Client: A histidine sits beside a tyrosine on a strand of my target, an N-acetyltransferase from Micrococcales. What does this site want from a nanobody?

Target: MSDPVIEVTDNPAEHRYDITVDGAPAGFSAYRDTTAPRGGGSGSGEGDAPGGGSSDPAQQRILYHTVIDEAFSGQGLASRHTRDAIAASVTEGYRVVPLCPYVKSWVGKHDEFADHVDPVSSAHLALFS

Starting nanobody: QVQLQESGGGLVQAGGSLRLSCAASGNIPSFTINGWYRQAPGKEREFVAGIVDKFTYYADSVKGRFTISRDNAKNTVYLQMNSLKPEDTAVYYCAAFLFRSPQTYWGQGTQVTVSS

Computed backbone of the complex, before any changes:
């Protein structure tokens, strides 16, 4: 008996990561993208010291709502989906903002992506206004 | 389809307290992002406080003085404002972001005036 096929895919038209189990919809993680307010600091004063960092504004992906369909609850899918959604976001060059309570709790328990997670700020909340 | 109604504003002396309420009516989904904003004359509307599930967020200017909370049984969001300062004088608006509509609903605003 083979294990079910679990896939997480980006759905950019709906601004979410979808999770499927053997092709059946099982949930999603909704996101909203923004540019960090004080991104690239390539002001003339800082110059290009050897090994200088990027001057481009950081791109942030806010994960704000996670849904796992009730039919699939209790199978660890929320944790699996959260990890995979973060990994996909990081792979695409985003810093992750964990506004979703489940994602916030998850990153508090797992350090795997700690260097790629930004704290939630008032500016992020203001985007939902 | 969702309506928000603020109450609890008024005139208070500096150092005093007020509690604002935001009652929601209509078809309210289980997931919402709730917030309080304020706008003083001649200034842009600014974020004051937000709540997502049990997590709360505050502007630096109000941390330690204001507390946001939500009573799901009453569909009401509160802003407890303590140690009020004249700089807190503004019209206060509540807001609710609903995932499925993807839009933000606003109340009509309630005036808070802090006299020195």
């Amino acid at each position: 008996m083979s294990d079910p096929v679990i896939e997480v895919t980006d759905n950019p038209a709906e601004h979410r990561y979808d999770i499927t189990v053997d092709g059946a919809p099982a949930g999603f993680s909704a996101y909203r993208d923004t540019t960090a307010p004080r991104g690239g600091g390539s002001g003339s004063g800082e110059g290009d010291a050897p090994g200088g960092g990027s001057s481009d504004p950081a791109q942030q992906r806010i994960l704000y709502h996670t849904v796992i369909d009730e039919a699939f609850s209790g199978q660890g899918l929320a944790s699996r989906h959260t990890r995979d959604a973060i990994a996909a976001s990081v792979t695409e060059g985003y810093r992750v903002v964990p506004l979703c309570p489940y994602v916030k709790s998850w990153v508090g328990k797992h350090d795997e992506f700690a260097d790629h997670v930004d704290p939630v700020s008032s500016a992020h909340l203001a985007l939902f206004s | 389809q969702v309506q928000l109604q603020e109450s609890g504003g008024g005139l208070v002396q500096a150092g005093g307290s007020l509690r604002l309420s935001c009652a929601a009516s209509g078809n309210i989904p289980s997931f919402t992002i709730n917030g309080w904003y304020r706008q003083a004359p001649g200034k842009e509307r600014e974020f004051v406080a937000g709540i997502v599930d049990k997590f709360t967020y505050y502007a630096d200017s109000v941390k330690g003085r204001f507390t946001i909370s939500r009573d799901n049984a009453k569909n009401t969001v509160y802003l407890q404002m303590n140690s009020l300062k004249p700089e807190d004088t503004a019209v206060y608006y509540c807001a609710a972001f609903l995932f499925r509509s993807p839009q933000t609903y606003w109340g009509q605003g309630t005036q808070v005036t802090v006299s020195s």

Consultant: Every structure and binding effect here is a computational prediction, not a measurement. Numbering is sequential along each chain. Your pair, target H65 and Y64, meets binder F31 in CDR1 and F99 in CDR3. CDR2 covers target P101 and K104, while the framework lies against the target's last helix.

Client: Will F31->D let the binder engage the target more strongly?

Consultant: Yes, far more strongly in the prediction, so it is carried forward. The ring rests against target Y64 and H65, whereas aspartate hydrogen-bonds to H65. That histidine seems to prefer a polar partner here.

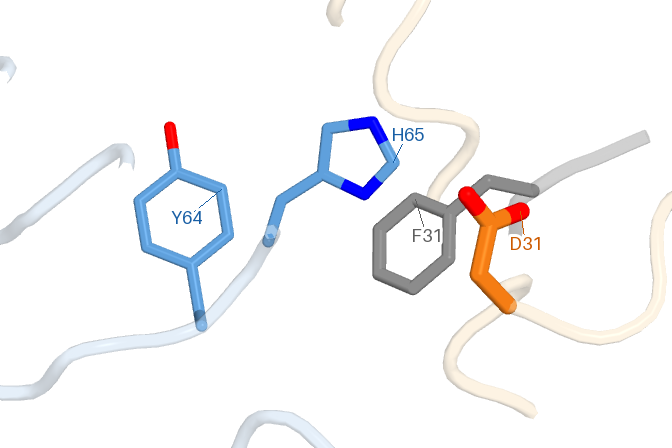
F31->D beside target Y64 and H65, with the old side chain gray, the new one orange and target residues blue. Each close-up shows one of several predicted models, with close polar atoms joined by dashes; the discussion ignores those that don't recur across predictions.

Client: Does Y57->L in CDR2 favour or disfavour binding?

Consultant: It heavily disfavours predicted binding and is dropped. Tyrosine lies against target V120 and L125. Leucine may cover them poorly, but the variant cannot be placed reliably, so its contacts are unknown.

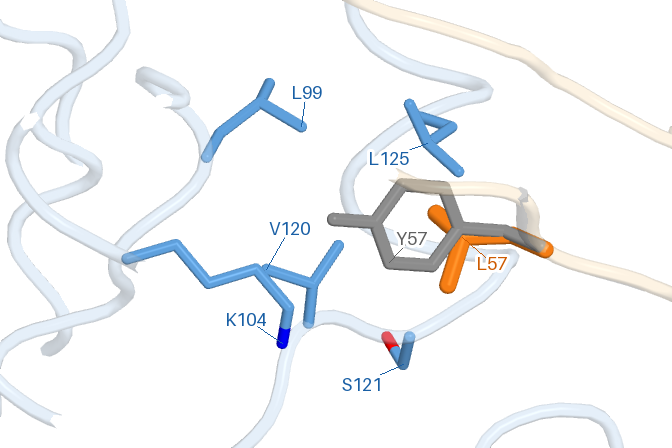
Y57->L laid onto the earlier pose, near target V120 and L125.

Client: Relative to the best design so far, is the variant with I33->V and F97->Y tighter or looser?

Consultant: Much looser, as modelled. In CDR1, the shorter valine gives up target L99 and F128 and only grazes L125. In CDR3, tyrosine keeps target F128 but loses Y64. Thinner hydrophobic packing is a plausible cause, though neither substitution is isolated.

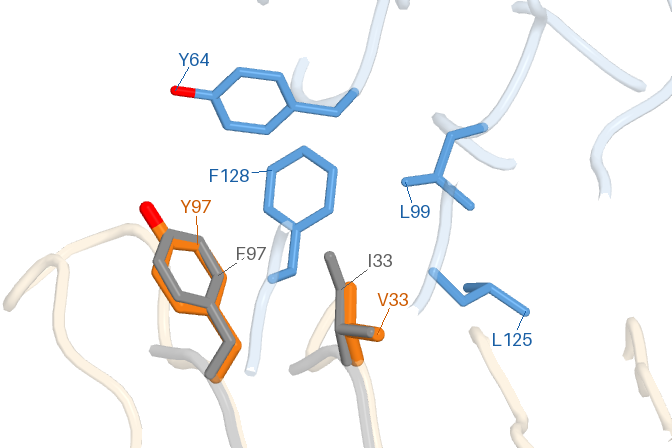
I33->V and F97->Y with target Y64, L99, L125 and F128.

Client: How do F55->M and F99->L affect the thermodynamic favourability of binding?

Consultant: It is predicted to fall sharply. Methionine in CDR2 retains target P101 and K104. Leucine keeps target Y64 and H65 but misses F28 and A30, and binder F97 loses Y64. Reduced coverage may contribute, but the blame cannot be divided.

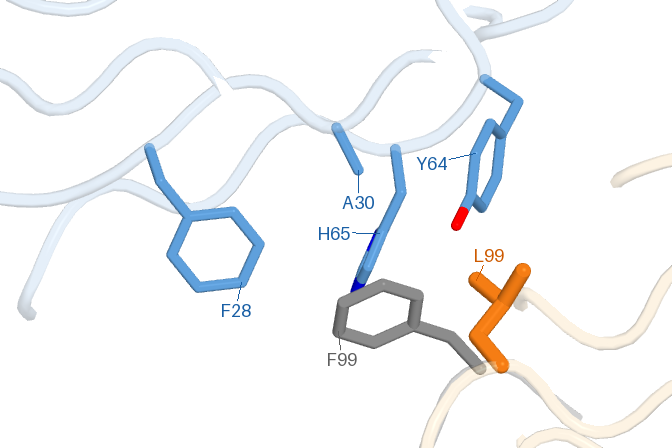
F99->L with target F28, A30, Y64 and H65.

Client: Quick question: do R100->A and P102->R make it bind better?

Consultant: Yes, computed binding goes up, and both are kept. Neither original CDR3 residue holds a lasting contact with the target, nor does the alanine, and the new arginine just brushes target Y64. The contacts don't explain this gain.

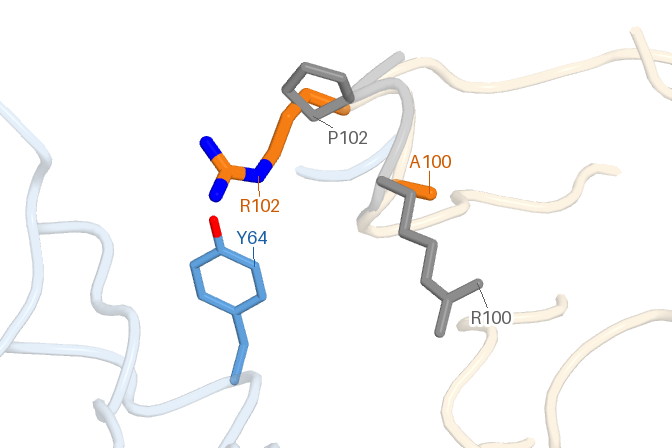
R100->A and P102->R with target Y64.

Client: Choose one label for F55->K, F97->Y, F99->I and T104->S together: beneficial, detrimental or neutral.

Consultant: Strongly detrimental, by prediction. Lysine lets go of target P101 and K104, perhaps repelled by the latter's positive charge. Tyrosine loses target Y64, isoleucine loses F28 and A30, and serine moves a backbone hydrogen bond from target F128 to S129. Binder D31 also loses its hydrogen bond. A new salt bridge from binder R102 to target E14 evidently cannot compensate.

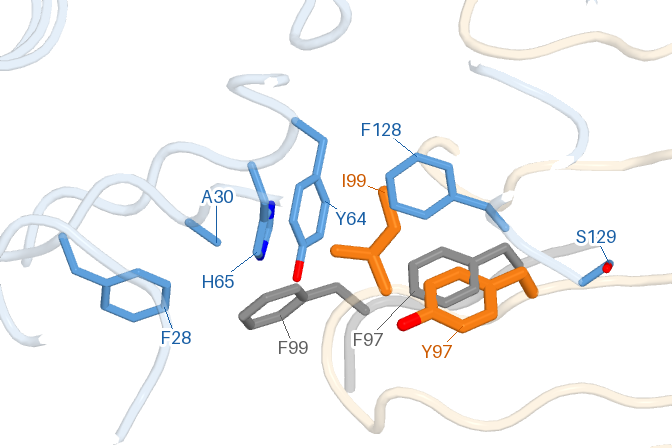
F99->I and F97->Y with target F28, A30, Y64, H65 and F128.

Client: Will I28->L, S30->R, F55->D and F99->P strengthen engagement?

Consultant: Yes, modelled binding is stronger, and all four join the best design so far. Aspartate gives up the ring's contact with target P101 but forms a salt bridge with K104. In CDR1, arginine newly reaches target P101, while position 28 stays out of contact. Proline keeps target Y64 and H65 without F28 and A30, so those last two are dispensable here. Charge pairing may help, but no single substitution can claim the gain.

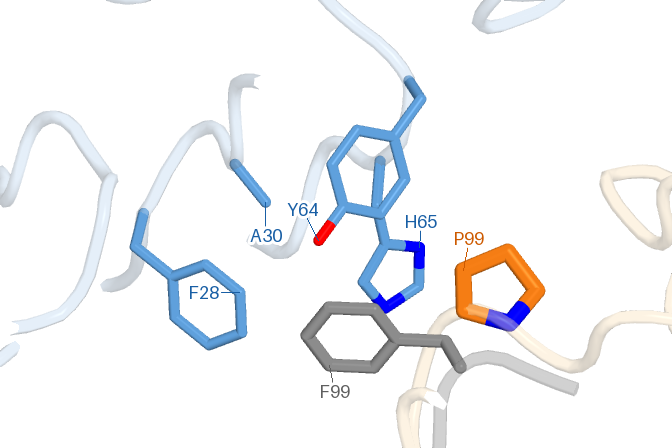
F99->P with target F28, A30, Y64 and H65.

Client: Do R30->S and R102->E favour or disfavour binding?

Consultant: Neither, in the prediction, so both arginines stay. Serine nearly loses target P101. Binder R102 by now hydrogen-bonds to target Y64 and the E14 backbone, and glutamate keeps the Y64 bond while leaning on that residue. Neither positive charge looks essential, unless opposing effects cancel.

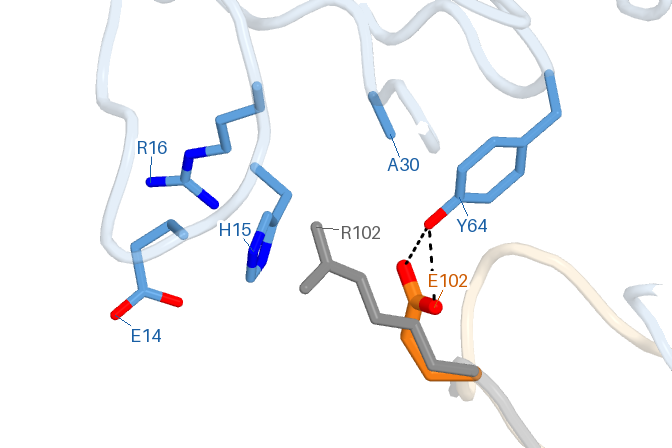
R102->E with target E14, H15, R16 and Y64.

Client: Is the G50->Q variant a tighter or a looser binder?

Consultant: It is expected to be far looser. This CDR2 glycine skims target L125. Glutamine reaches target K104 instead, the binder shifts, and its D31 loses target H65 and P101. There is probably too little room for that side chain in the earlier pose.

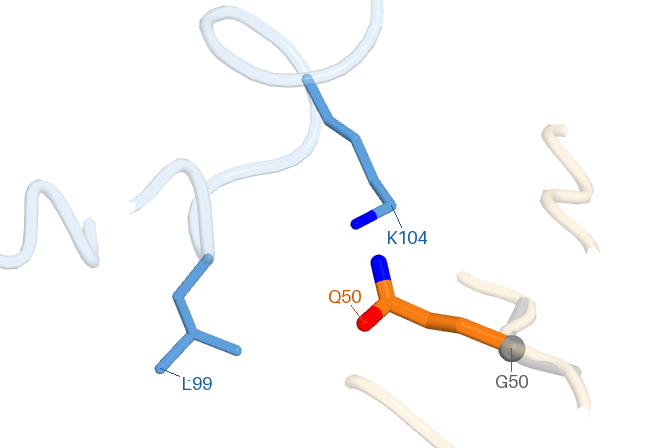
G50->Q near target L99 and K104, with the old binder laid onto the new pose.

Client: What does I33->M do to the favourability of binding?

Consultant: Computed favourability goes down, so isoleucine stays. Methionine keeps target L99 and F128 but trades L125 for Y64, while binder R30 loses target P101 and binder V52 loses target L99. A longer, flexible chain may fit this hydrophobic patch less neatly than a branched one.

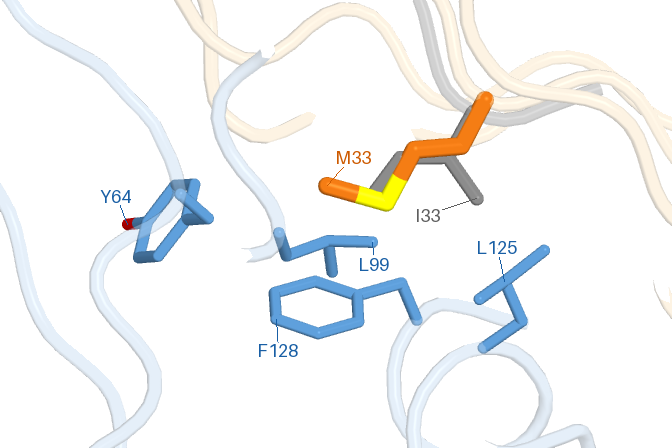
I33->M with target Y64, L99, L125 and F128.

Client: Does combining D55->Q, Y57->Q, Y58->Q and P99->R make it bind better?

Consultant: No, predicted binding is much worse. The salt bridge to target K104 disappears, as does binder D31's bond to target H65, while position 58 remains peripheral. Binder Q57 gains backbone hydrogen bonds to target V120 and S122, and binder R99 gains one to target Y64. Such bonds may not repay the cost of stripping water from polar groups.

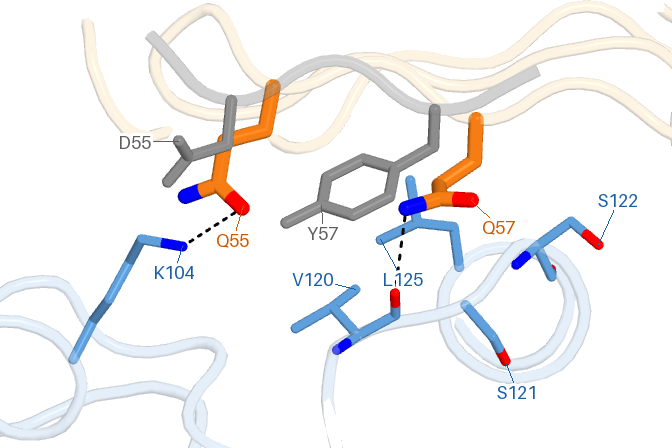
Y57->Q and D55->Q with target K104, V120, S122 and L125.

Client: Is G50->I with Y58->W beneficial, detrimental or neutral?

Consultant: Markedly detrimental, as computed. Isoleucine settles against target L125, but binder V52 loses that contact, and binder I33 and F47 lose target L99 and A126 respectively. Tryptophan gives up a faint touch on target S122. Crowding at position 50 again seems plausible, though tryptophan may share the blame.

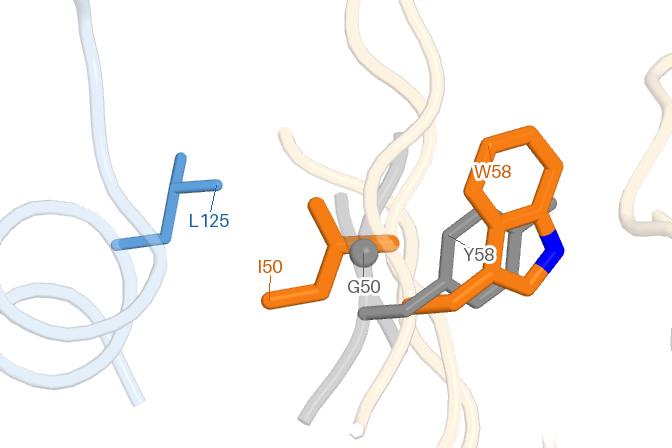
G50->I and Y58->W with target L125.

Client: Will Y57->I and P99->R give a stronger hold on the target?

Consultant: No, the modelled hold is far weaker. Isoleucine meets the same target residues as tyrosine. Arginine bonds to the backbone of target Y64 and L99, but binder D31 loses target H65 and P101, and binder R30 loses P101 too. Both variants containing binder R99 show these losses, suggesting that it unsettles CDR1.

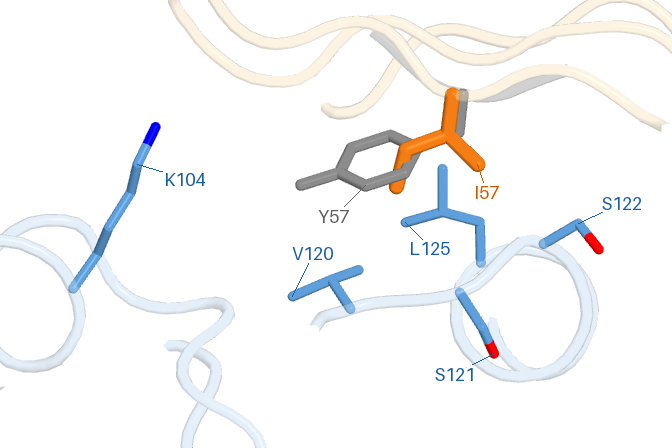
Y57->I with target V120, S121, S122 and L125.

Client: Comment on whether D31->E with I33->S favours binding.

Consultant: It greatly disfavours predicted binding. Glutamate still bonds to target H65, but serine abandons target L99 and F128 and scarcely reaches L125, and the pose moves. Lost hydrophobic packing, the longer acid or both could be responsible.

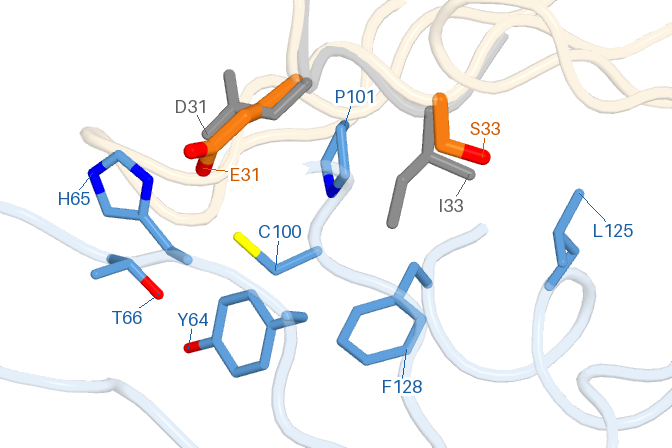
D31->E and I33->S with target H65, P101, L125 and F128.

Client: Is the variant with I33->V and D55->N tighter or looser?

Consultant: Neither; expected affinity roughly matches the best design so far, which stays. Valine keeps only target L125, and asparagine touches target K104 without a salt bridge. That bridge therefore looks optional, and valine's tolerance here casts suspicion on F97->Y in the earlier pair, although the background differs.

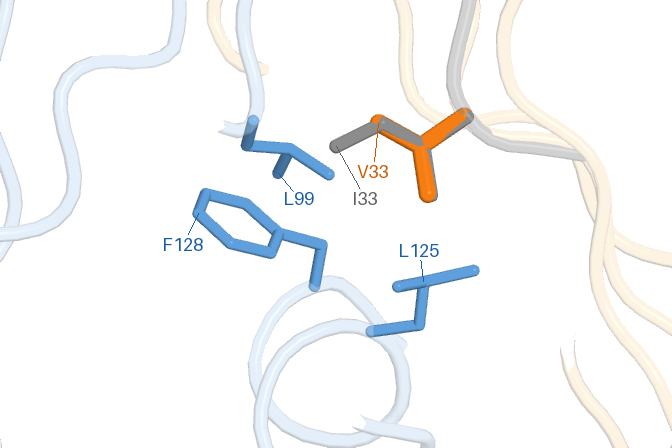
I33->V with target L99, L125 and F128.

Client: Which design is best overall?

Consultant: The one carrying I28->L, S30->R, F31->D, F55->D, F99->P, R100->A and P102->R. It is predicted to bind far better than the start, with a confidently modelled interface.

Final nanobody: QVQLQESGGGLVQAGGSLRLSCAASGNLPRDTINGWYRQAPGKEREFVAGIVDKDTYYADSVKGRFTISRDNAKNTVYLQMNSLKPEDTAVYYCAAFLPASRQTYWGQGTQVTVSS

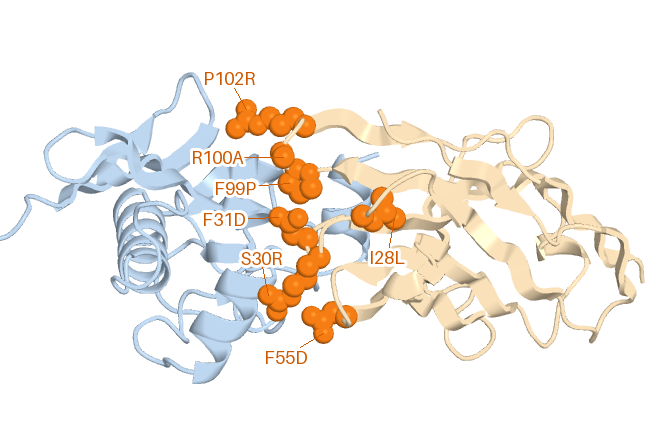
The final complex, with the target pale blue, the binder pale orange and side chains that differ from the start as orange spheres.

Client: So what does this target want?

Consultant: The predictions most clearly favour aspartate at binder position 31, hydrogen-bonded to target H65. They also favour a branched hydrophobic residue at 33, tyrosine at 57 against target V120 and L125, and probably phenylalanine at 97 against target Y64 and F128. Aspartate or asparagine suits binder position 55, facing target K104, and proline serves at 99. Binder Y37, F47, T104 and W106 complete the interface along the target's C-terminal end.

They argue against bulk at binder position 50, methionine at 33 and leucine at 57. On evidence from combined substitutions only, they also discourage serine at 33, lysine at 55 and arginine at 99. Above all, they favour preserving the bond to target H65 over adding polar contacts elsewhere.